Student: The target is an ABM domain-containing protein: MILVTGSAIARQDSIDEVRRLSLEHVQRSRAEPGCISHAVHVDCENPLKFVFIEQWADRAALLAHFAVPASRGFARALQALVSEPTTLEVYDAARMTGL

The starting nanobody, numbered sequentially along its chain, is: QVQLQESGGGSVQAGGSLRLSCVASGSNFSIIFMDWYRQAPGKQRELVAGIVGTTFTAYGDFVKGRFTISRDNAKNTVYLQMDSLKPEDTAVYYCAAEVIDGRGLSEIYWGHGTQVTVSS

Predicted complex (target, then binder):
């Protein structure tokens, strides 16, 4: 299972557009093969910060997601709307058992 | 910092072939995707081909099977094989890459471009 975390810090004048694009992106992504979950959140301590948390079945599903034209368009559009570089972290992860 | 360097452009006759290369260099980075764009004088920059990993490819509609993108991850290099070239393929070809650095920061980098000229 692949865990992905990401963040985007919107400019104050871009908050509504970042929210709109982010919701379209995560909602579309949930229908993609191998998407276990994809959600966007606002940081309680920074209302400009959007946090993405994603789970993908395997590396192939994640790479296919990166190749989707609408997902690539979203990444490019965000670059014009943020006040600093976005973040993206990718982990090969497993749900722990026996805790 | 990441730098992208294109090479392999030049002049050919219609029906000819060229192979473009783009090498990504720098320290402590991972490449998410690499793309080729082109821009002819007076026109907007348009996607030619893109690759994610080694197997997920996309092409602009005008390519119609004439171009092939491939990637050598060991060399951080992407290739564009261009066959059956037409005069309308004349443009500056740019490499672009989305990159993650060791701090988890994501940015899109562009190369300086390489000229492709196809004469009739």
């Amino acid at each position: 299972m692949i865990l992905v975390t990401g963040s985007a810090i919107a400019r104050q004048d871009s908050i509504d557009e970042v929210r709109r694009l982010s919701l379209e992106h995560v909602q579309r992504s949930r229908a993609e093969p191998g998407c276990i979950s994809h959600a966007v959140h606002v940081d309680c301590e920074n209302p400009l910060k959007f946090v993405f948390i994603e789970q993908w079945a395997d590396r192939a599903a994640l790479l296919a997601h990166f190749a989707v034209p609408a997902s690539r368009g979203f990444a490019r559009a965000l670059q014009a709307l943020v006040s600093e570089p976005t973040t993206l972290e990718v982990y090969d992860a497993a749900r722990m058992t026996g805790l | 910092q990441v730098q992208l360097q294109e090479s392999g452009g030049g002049s050919v006759q219609a029906g000819g072939s060229l192979r473009l290369s783009c090498v990504a260099s720098g320290s402590n980075f991972s490449i998410i995707f690499m793309d080729w764009y082109r821009q002819a004088p007076g026109k907007q920059r348009e996607l030619v081909a893109g690759i994610v990993g080694t197997t997920f490819t996309a092409y602009g509609d005008f390519v119609k099977g004439r171009f092939t993108i491939s990637r050598d991850n060991a060399k951080n290099t992407v290739y564009l094989q261009m066959d059956s070239l037409k005069p309308e393929d004349t443009a500056v070809y740019y490499c672009a890459a989305e990159v993650i650095d060791g701090r988890g920061l994501s940015e899109i980098y562009w190369g300086h471009g390489t000229q492709v000229t196809v004469s009739s």

Tutor: All structures and outcomes here are computed, and none is confirmed by experiment.

Student: Is it true that F56Y/I100V would leave binding unaffected?

Tutor: No, predicted binding rises, so both replacements carry forward. In CDR2, Tyr56 still rests against the target's Leu63 and Ala64, loses Ala67, and gains a hydrogen bond to the Ala60 backbone. In CDR3, Val100 meets target Leu88 as isoleucine does. The new hydroxyl may help, but neither replacement is tested alone.

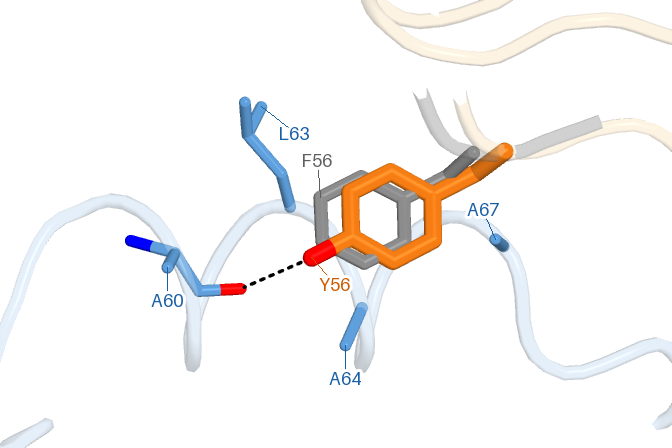
F56Y, with the old side chain gray, the new one orange, and target Ala60, Leu63, Ala64 and Ala67 blue. Only one of the repeated predictions is pictured each time, with dashes for its possible hydrogen bonds; some don't hold up in repeat predictions, and the text doesn't count them.

Student: Would skipping F33W/G53D/G104A mean missing a better binder?

Tutor: No, predicted binding declines. Beforehand, Phe33 lies against target Arg72, Gly53 has no stable partner, and Gly104 makes a backbone hydrogen bond with target Leu88. The variant cannot be placed reliably, leaving the cause unclear.

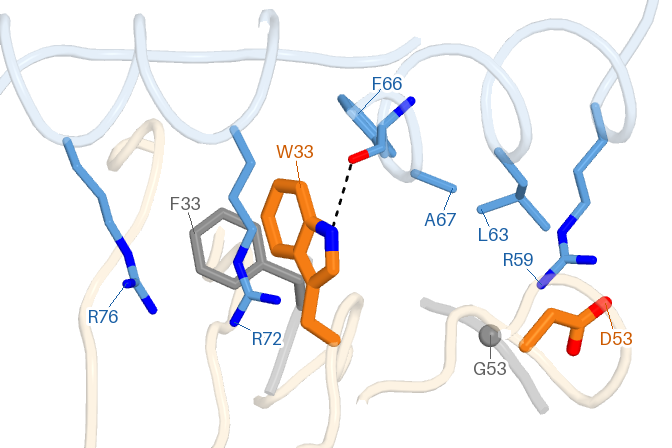
F33W/G53D with target Arg59, Leu63 and Arg72.

Student: Would one anticipate V100M/E107H binding less well than the best design so far?

Tutor: Yes, weaker binding is expected. Val100 touches target Leu88, and Glu107 touches target Pro85. A longer methionine or a histidine ring may fit less well, though their positions are uncertain.

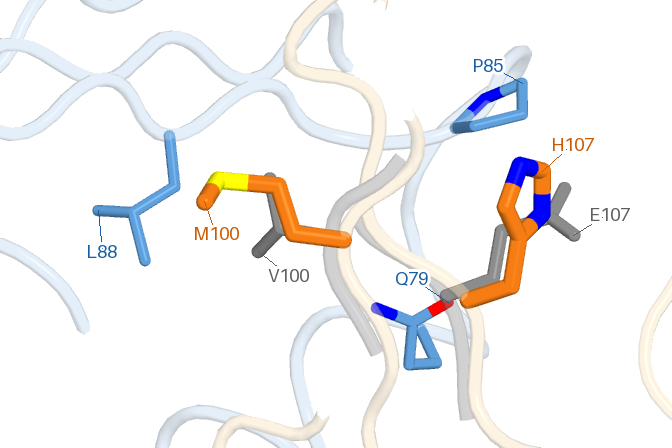
V100M/E107H with target Gln79, Pro85 and Leu88.

Student: Sum up the binding consequence of I32V/A58S/G104A.

Tutor: A large predicted decline, with no dependable bound structure. Ile32 contacts target Phe66 and Leu88, while Ala58 has no consistent contact. Glycine allows backbone shapes that alanine resists, so G104A might disturb the pairing with target Leu88.

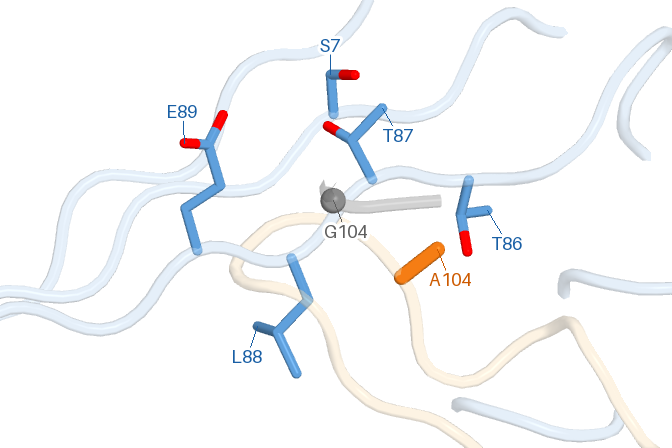
G104A overlaid on the earlier pose, with target Thr86 and Leu88.

Student: How does I32E/F33V/S106N compare with the best design so far?

Tutor: It is predicted to underperform badly, and its placement is unresolved. Possible costs include a charge beside the target's hydrophobic Phe66 and Leu88, a missing ring against its Arg72, and disruption of binder Ser106's backbone bond to target Thr86.

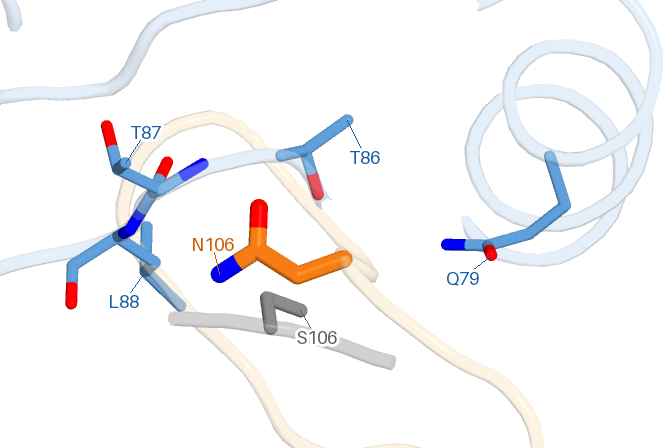
S106N overlaid on the earlier pose, with target Gln79 and Thr86.

Student: Is binding preserved, improved or reduced following N28G/I32V/F33W?

Tutor: Improved, in the prediction, and all three CDR1 replacements carry forward. Position 28 still has no stable contact, and Val32 keeps target Phe66 but loses Leu88. Trp33 stays against target Arg72, which binder Asp35 now also presses against. The broader ring plausibly suits arginine's flat, charged group, but its contribution isn't isolated.

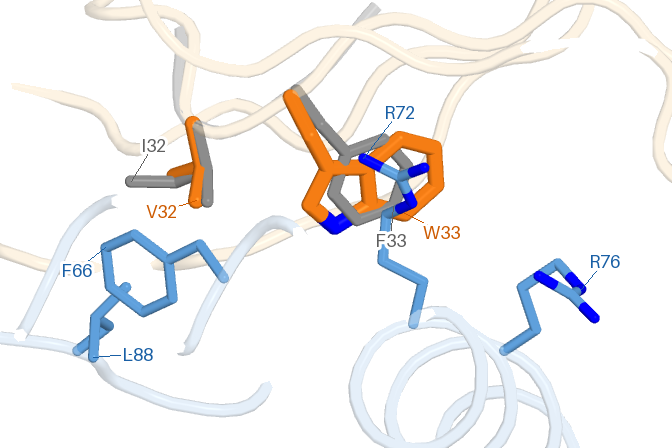
I32V/F33W with target Phe66, Arg72, Arg76 and Leu88.

Student: Would I51Y/V52N/I108D leave binding unchanged?

Tutor: No, predicted binding drops steeply. Ile51 only grazes target Arg72, but Val52 sits against the target's Leu63, Phe66 and Ala67, and Ile108 against its Ala75, Arg76 and Gln79. No reliable complex emerges; polar replacements probably spoil that packing.

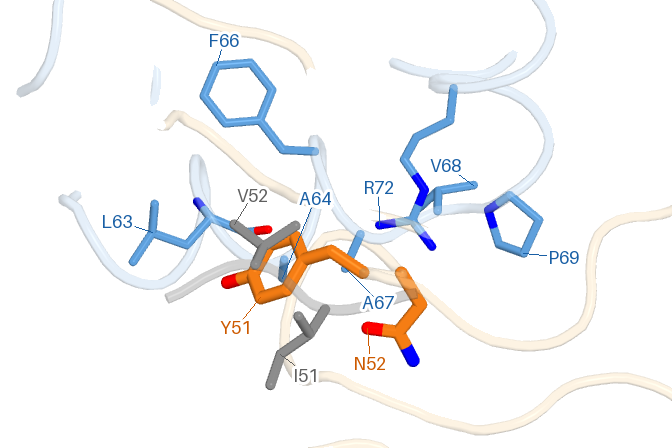
I51Y/V52N overlaid on the earlier pose, with target Leu63, Phe66 and Arg72.

Student: If I pass over T55G/G104A, do I miss a better binder?

Tutor: No, predicted binding declines sharply, with no clear binding mode. Thr55 has no lasting target contact, so suspicion falls on Gly104, although a new glycine could also loosen CDR2.

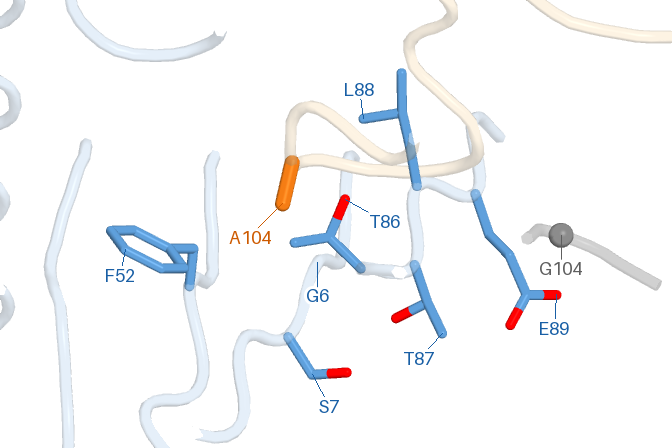
G104A overlaid on the earlier pose, with target Ser7, Thr87 and Leu88.

Student: Should one expect S106N/I108K to bind less well than the best design so far?

Tutor: Yes, much weaker binding is expected. The new contacts are uncertain, but lysine may be repelled by target Arg76, where Ile108 packs, and asparagine may upset the backbone pairing with target Thr86.

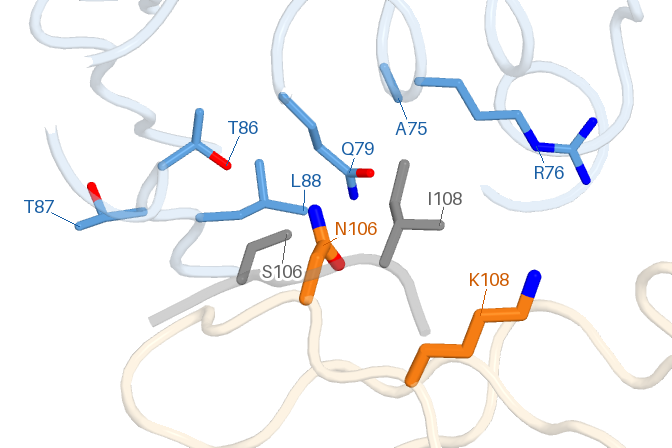
S106N/I108K with target Arg76, Gln79 and Thr86.

Student: Briefly, what does G104A/S106V do to binding?

Tutor: It brings a large predicted decline. Both original residues make backbone hydrogen bonds to a target strand, at Leu88 and Thr86. Extra bulk may hinder that close approach, though there is no trustworthy structure to show it.

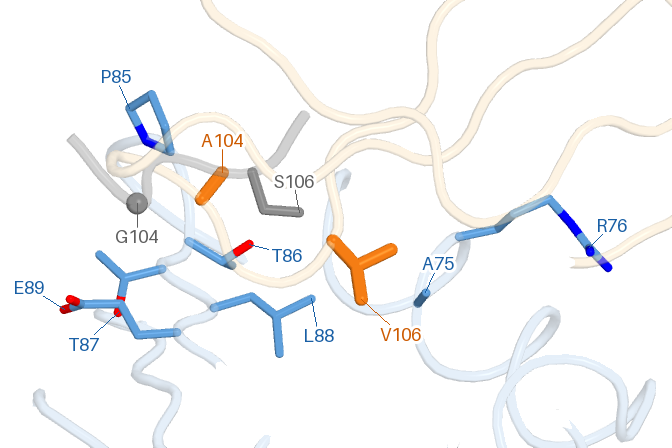
G104A/S106V overlaid on the earlier pose, with target Thr86 and Leu88.

Student: Evaluate D35Q/E107H/I108E against the best design so far.

Tutor: It is predicted to fall far short, without a settled position on the target. Glutamine lacks the charge for Asp35's salt bridge to target Arg72, and glutamate probably packs less well than Ile108. Glu107 only skims target Gln79 and Pro85, so it has less contact to lose.

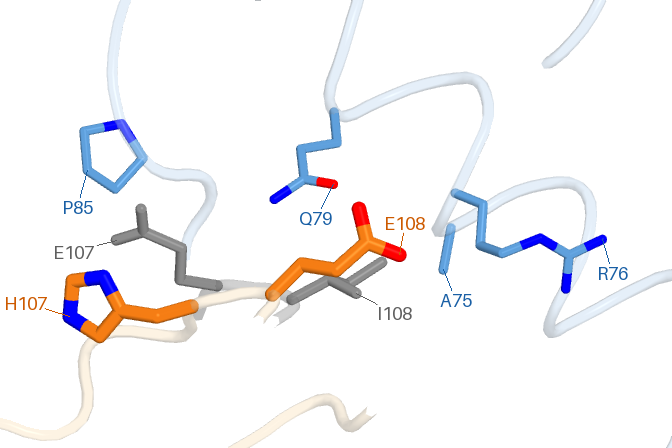
E107H/I108E overlaid on the earlier pose, with target Arg76, Gln79 and Pro85.

Student: Does G53D/A58S preserve, improve or reduce binding?

Tutor: It greatly improves predicted binding, and both replacements carry forward. Where Gly53 has no stable partner, Asp53 forms a salt bridge with target Arg59 and touches Leu63. Ser58 keeps alanine's contact with target Pro69 and adds a hydrogen bond to Arg72. Either or both could explain the gain. Each appears earlier in a weaker design containing G104A, which adds to the suspicion about that replacement.

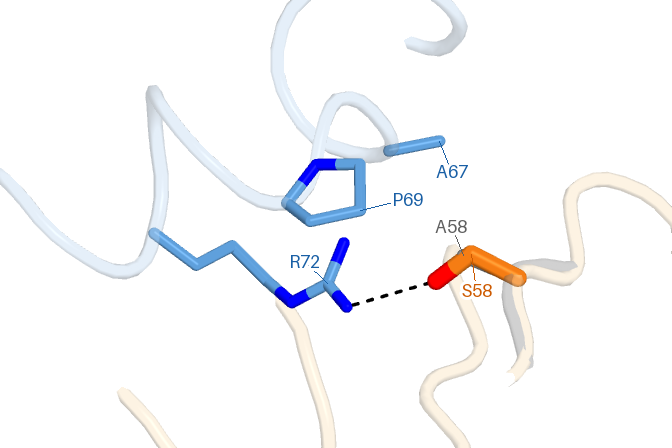
A58S with target Ala67, Pro69 and Arg72.

Student: Is it true that G104R/I108F would leave binding unaffected?

Tutor: No, predicted binding drops heavily, and the bound arrangement is uncertain. Arginine may disrupt the backbone bond to target Leu88, while a rigid ring may not fit isoleucine's place against target Ala75, Arg76 and Gln79.

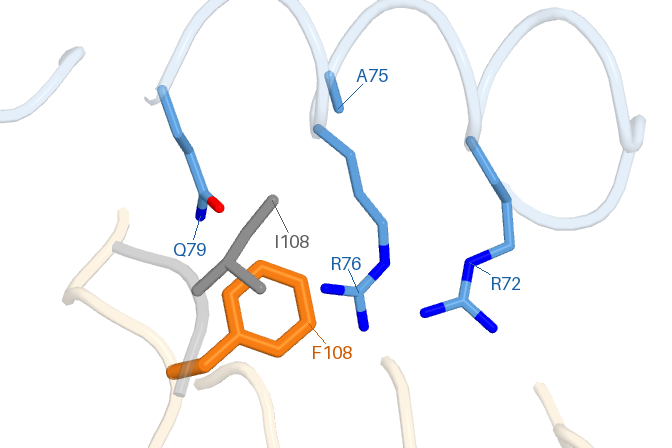
I108F with target Ala75, Arg76 and Gln79.

Student: Would leaving out D53L/Y56F mean missing a better binder?

Tutor: No, predicted binding is far weaker, with no convincing placement. Leucine cannot keep the salt bridge to target Arg59, a plausible cost. Tyr56, lying against target Leu63 and Ala64, also loses its hydroxyl, so the effects cannot be separated.

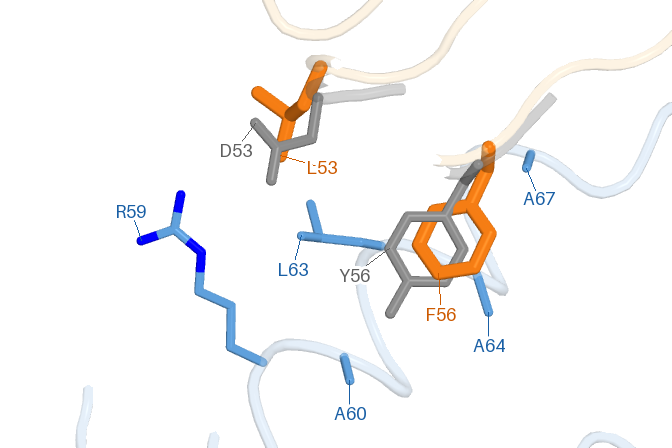
D53L/Y56F with target Arg59, Leu63 and Ala64.

Student: Would one anticipate W33Q/E98I/E107M binding less well than the best design so far?

Tutor: Yes, far weaker binding is expected. Gln33 keeps target Arg72 but loses Arg76. Position 98 loses its faint contact with target Ala75, and position 107 brushes target Pro85 but no longer Gln79. Elsewhere, the binder's Asp35, Leu47 and Ile108 lose packing against the target's Arg72, Pro69 and Ala75, respectively, suggesting a wider loosening.

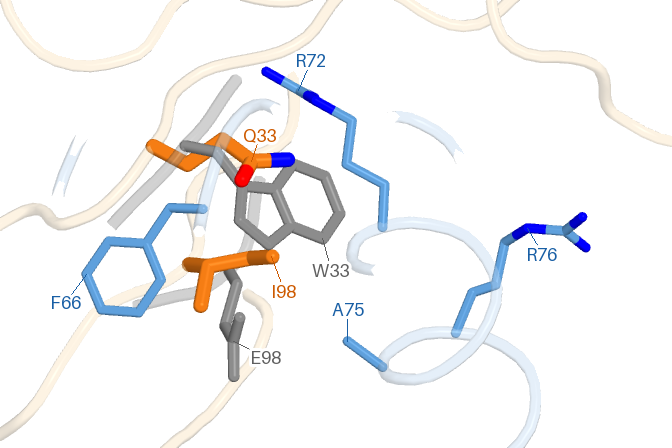
W33Q/E98I with target Arg72, Ala75 and Arg76.

Student: Describe the binding consequence of D35H/V52W.

Tutor: A steep predicted decline. The new geometry is unresolved, but histidine gives up the negative charge facing target Arg72, and tryptophan may be too large for valine's spot against target Leu63, Phe66 and Ala67.

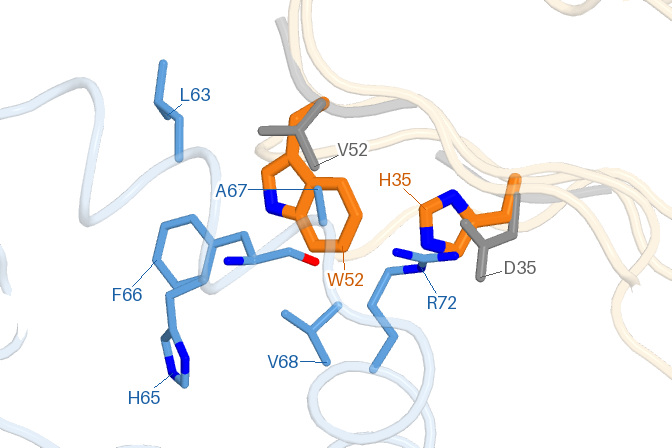
D35H/V52W overlaid on the earlier pose, with target Leu63, Phe66 and Arg72.

Student: How does G50Y/D53H compare with the best design so far?

Tutor: It is predicted to underperform by a wide margin and cannot be positioned with confidence. Gly50 just reaches target Arg72, so tyrosine may crowd it, while His53 removes the acidic partner of target Arg59.

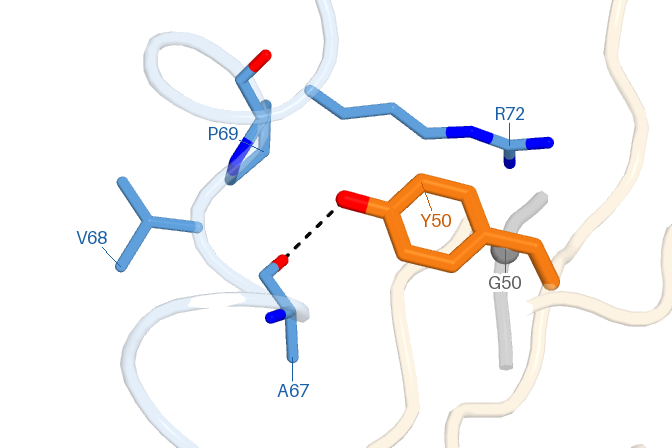
G50Y with target Ala67, Pro69 and Arg72.

Student: Which design is best overall?

Tutor: The one carrying N28G/I32V/F33W/G53D/F56Y/A58S/I100V, which has a confidently modelled interface and is predicted to bind far better than the start: QVQLQESGGGSVQAGGSLRLSCVASGSGFSIVWMDWYRQAPGKQRELVAGIVDTTYTSYGDFVKGRFTISRDNAKNTVYLQMDSLKPEDTAVYYCAAEVVDGRGLSEIYWGHGTQVTVSS

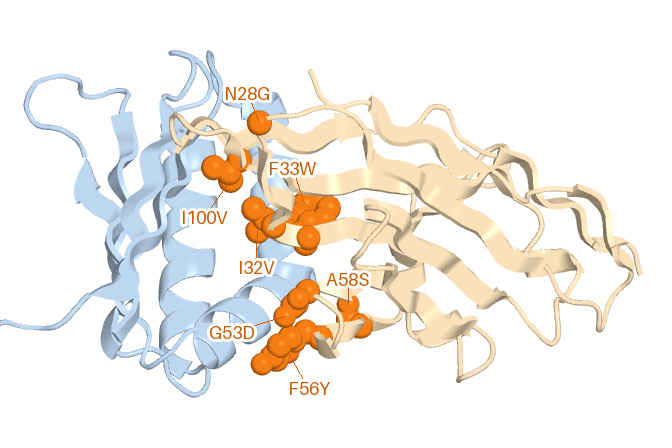
The final complex, with the target pale blue, the binder pale orange, and side chains that differ from the start as orange spheres.

Student: What does this target want from a binder?

Tutor: The predictions favor partners for the arginines on its helices: acidic Asp53 for target Arg59; acidic Asp35, aromatic Trp33 and small, polar Ser58 for target Arg72; and Trp33 with framework Tyr37 and Trp110 for target Arg76.

They also favor modestly sized hydrophobic side chains: Val32 and Val52 at target Phe66, Val100 at target Leu88, and Ile108 across target Ala75, Arg76 and Gln79. Aromatic Tyr56 covers target Leu63 and Ala64, while small Gly104 and Ser106 pair with the target's strand.

Since the replacements come in groups, individual preferences remain inferences. Still, the predictions argue against enlarging binder positions 104 or 106, removing the acids at 35 or 53, or putting polar, charged or bulky aromatic residues at 52 or 108.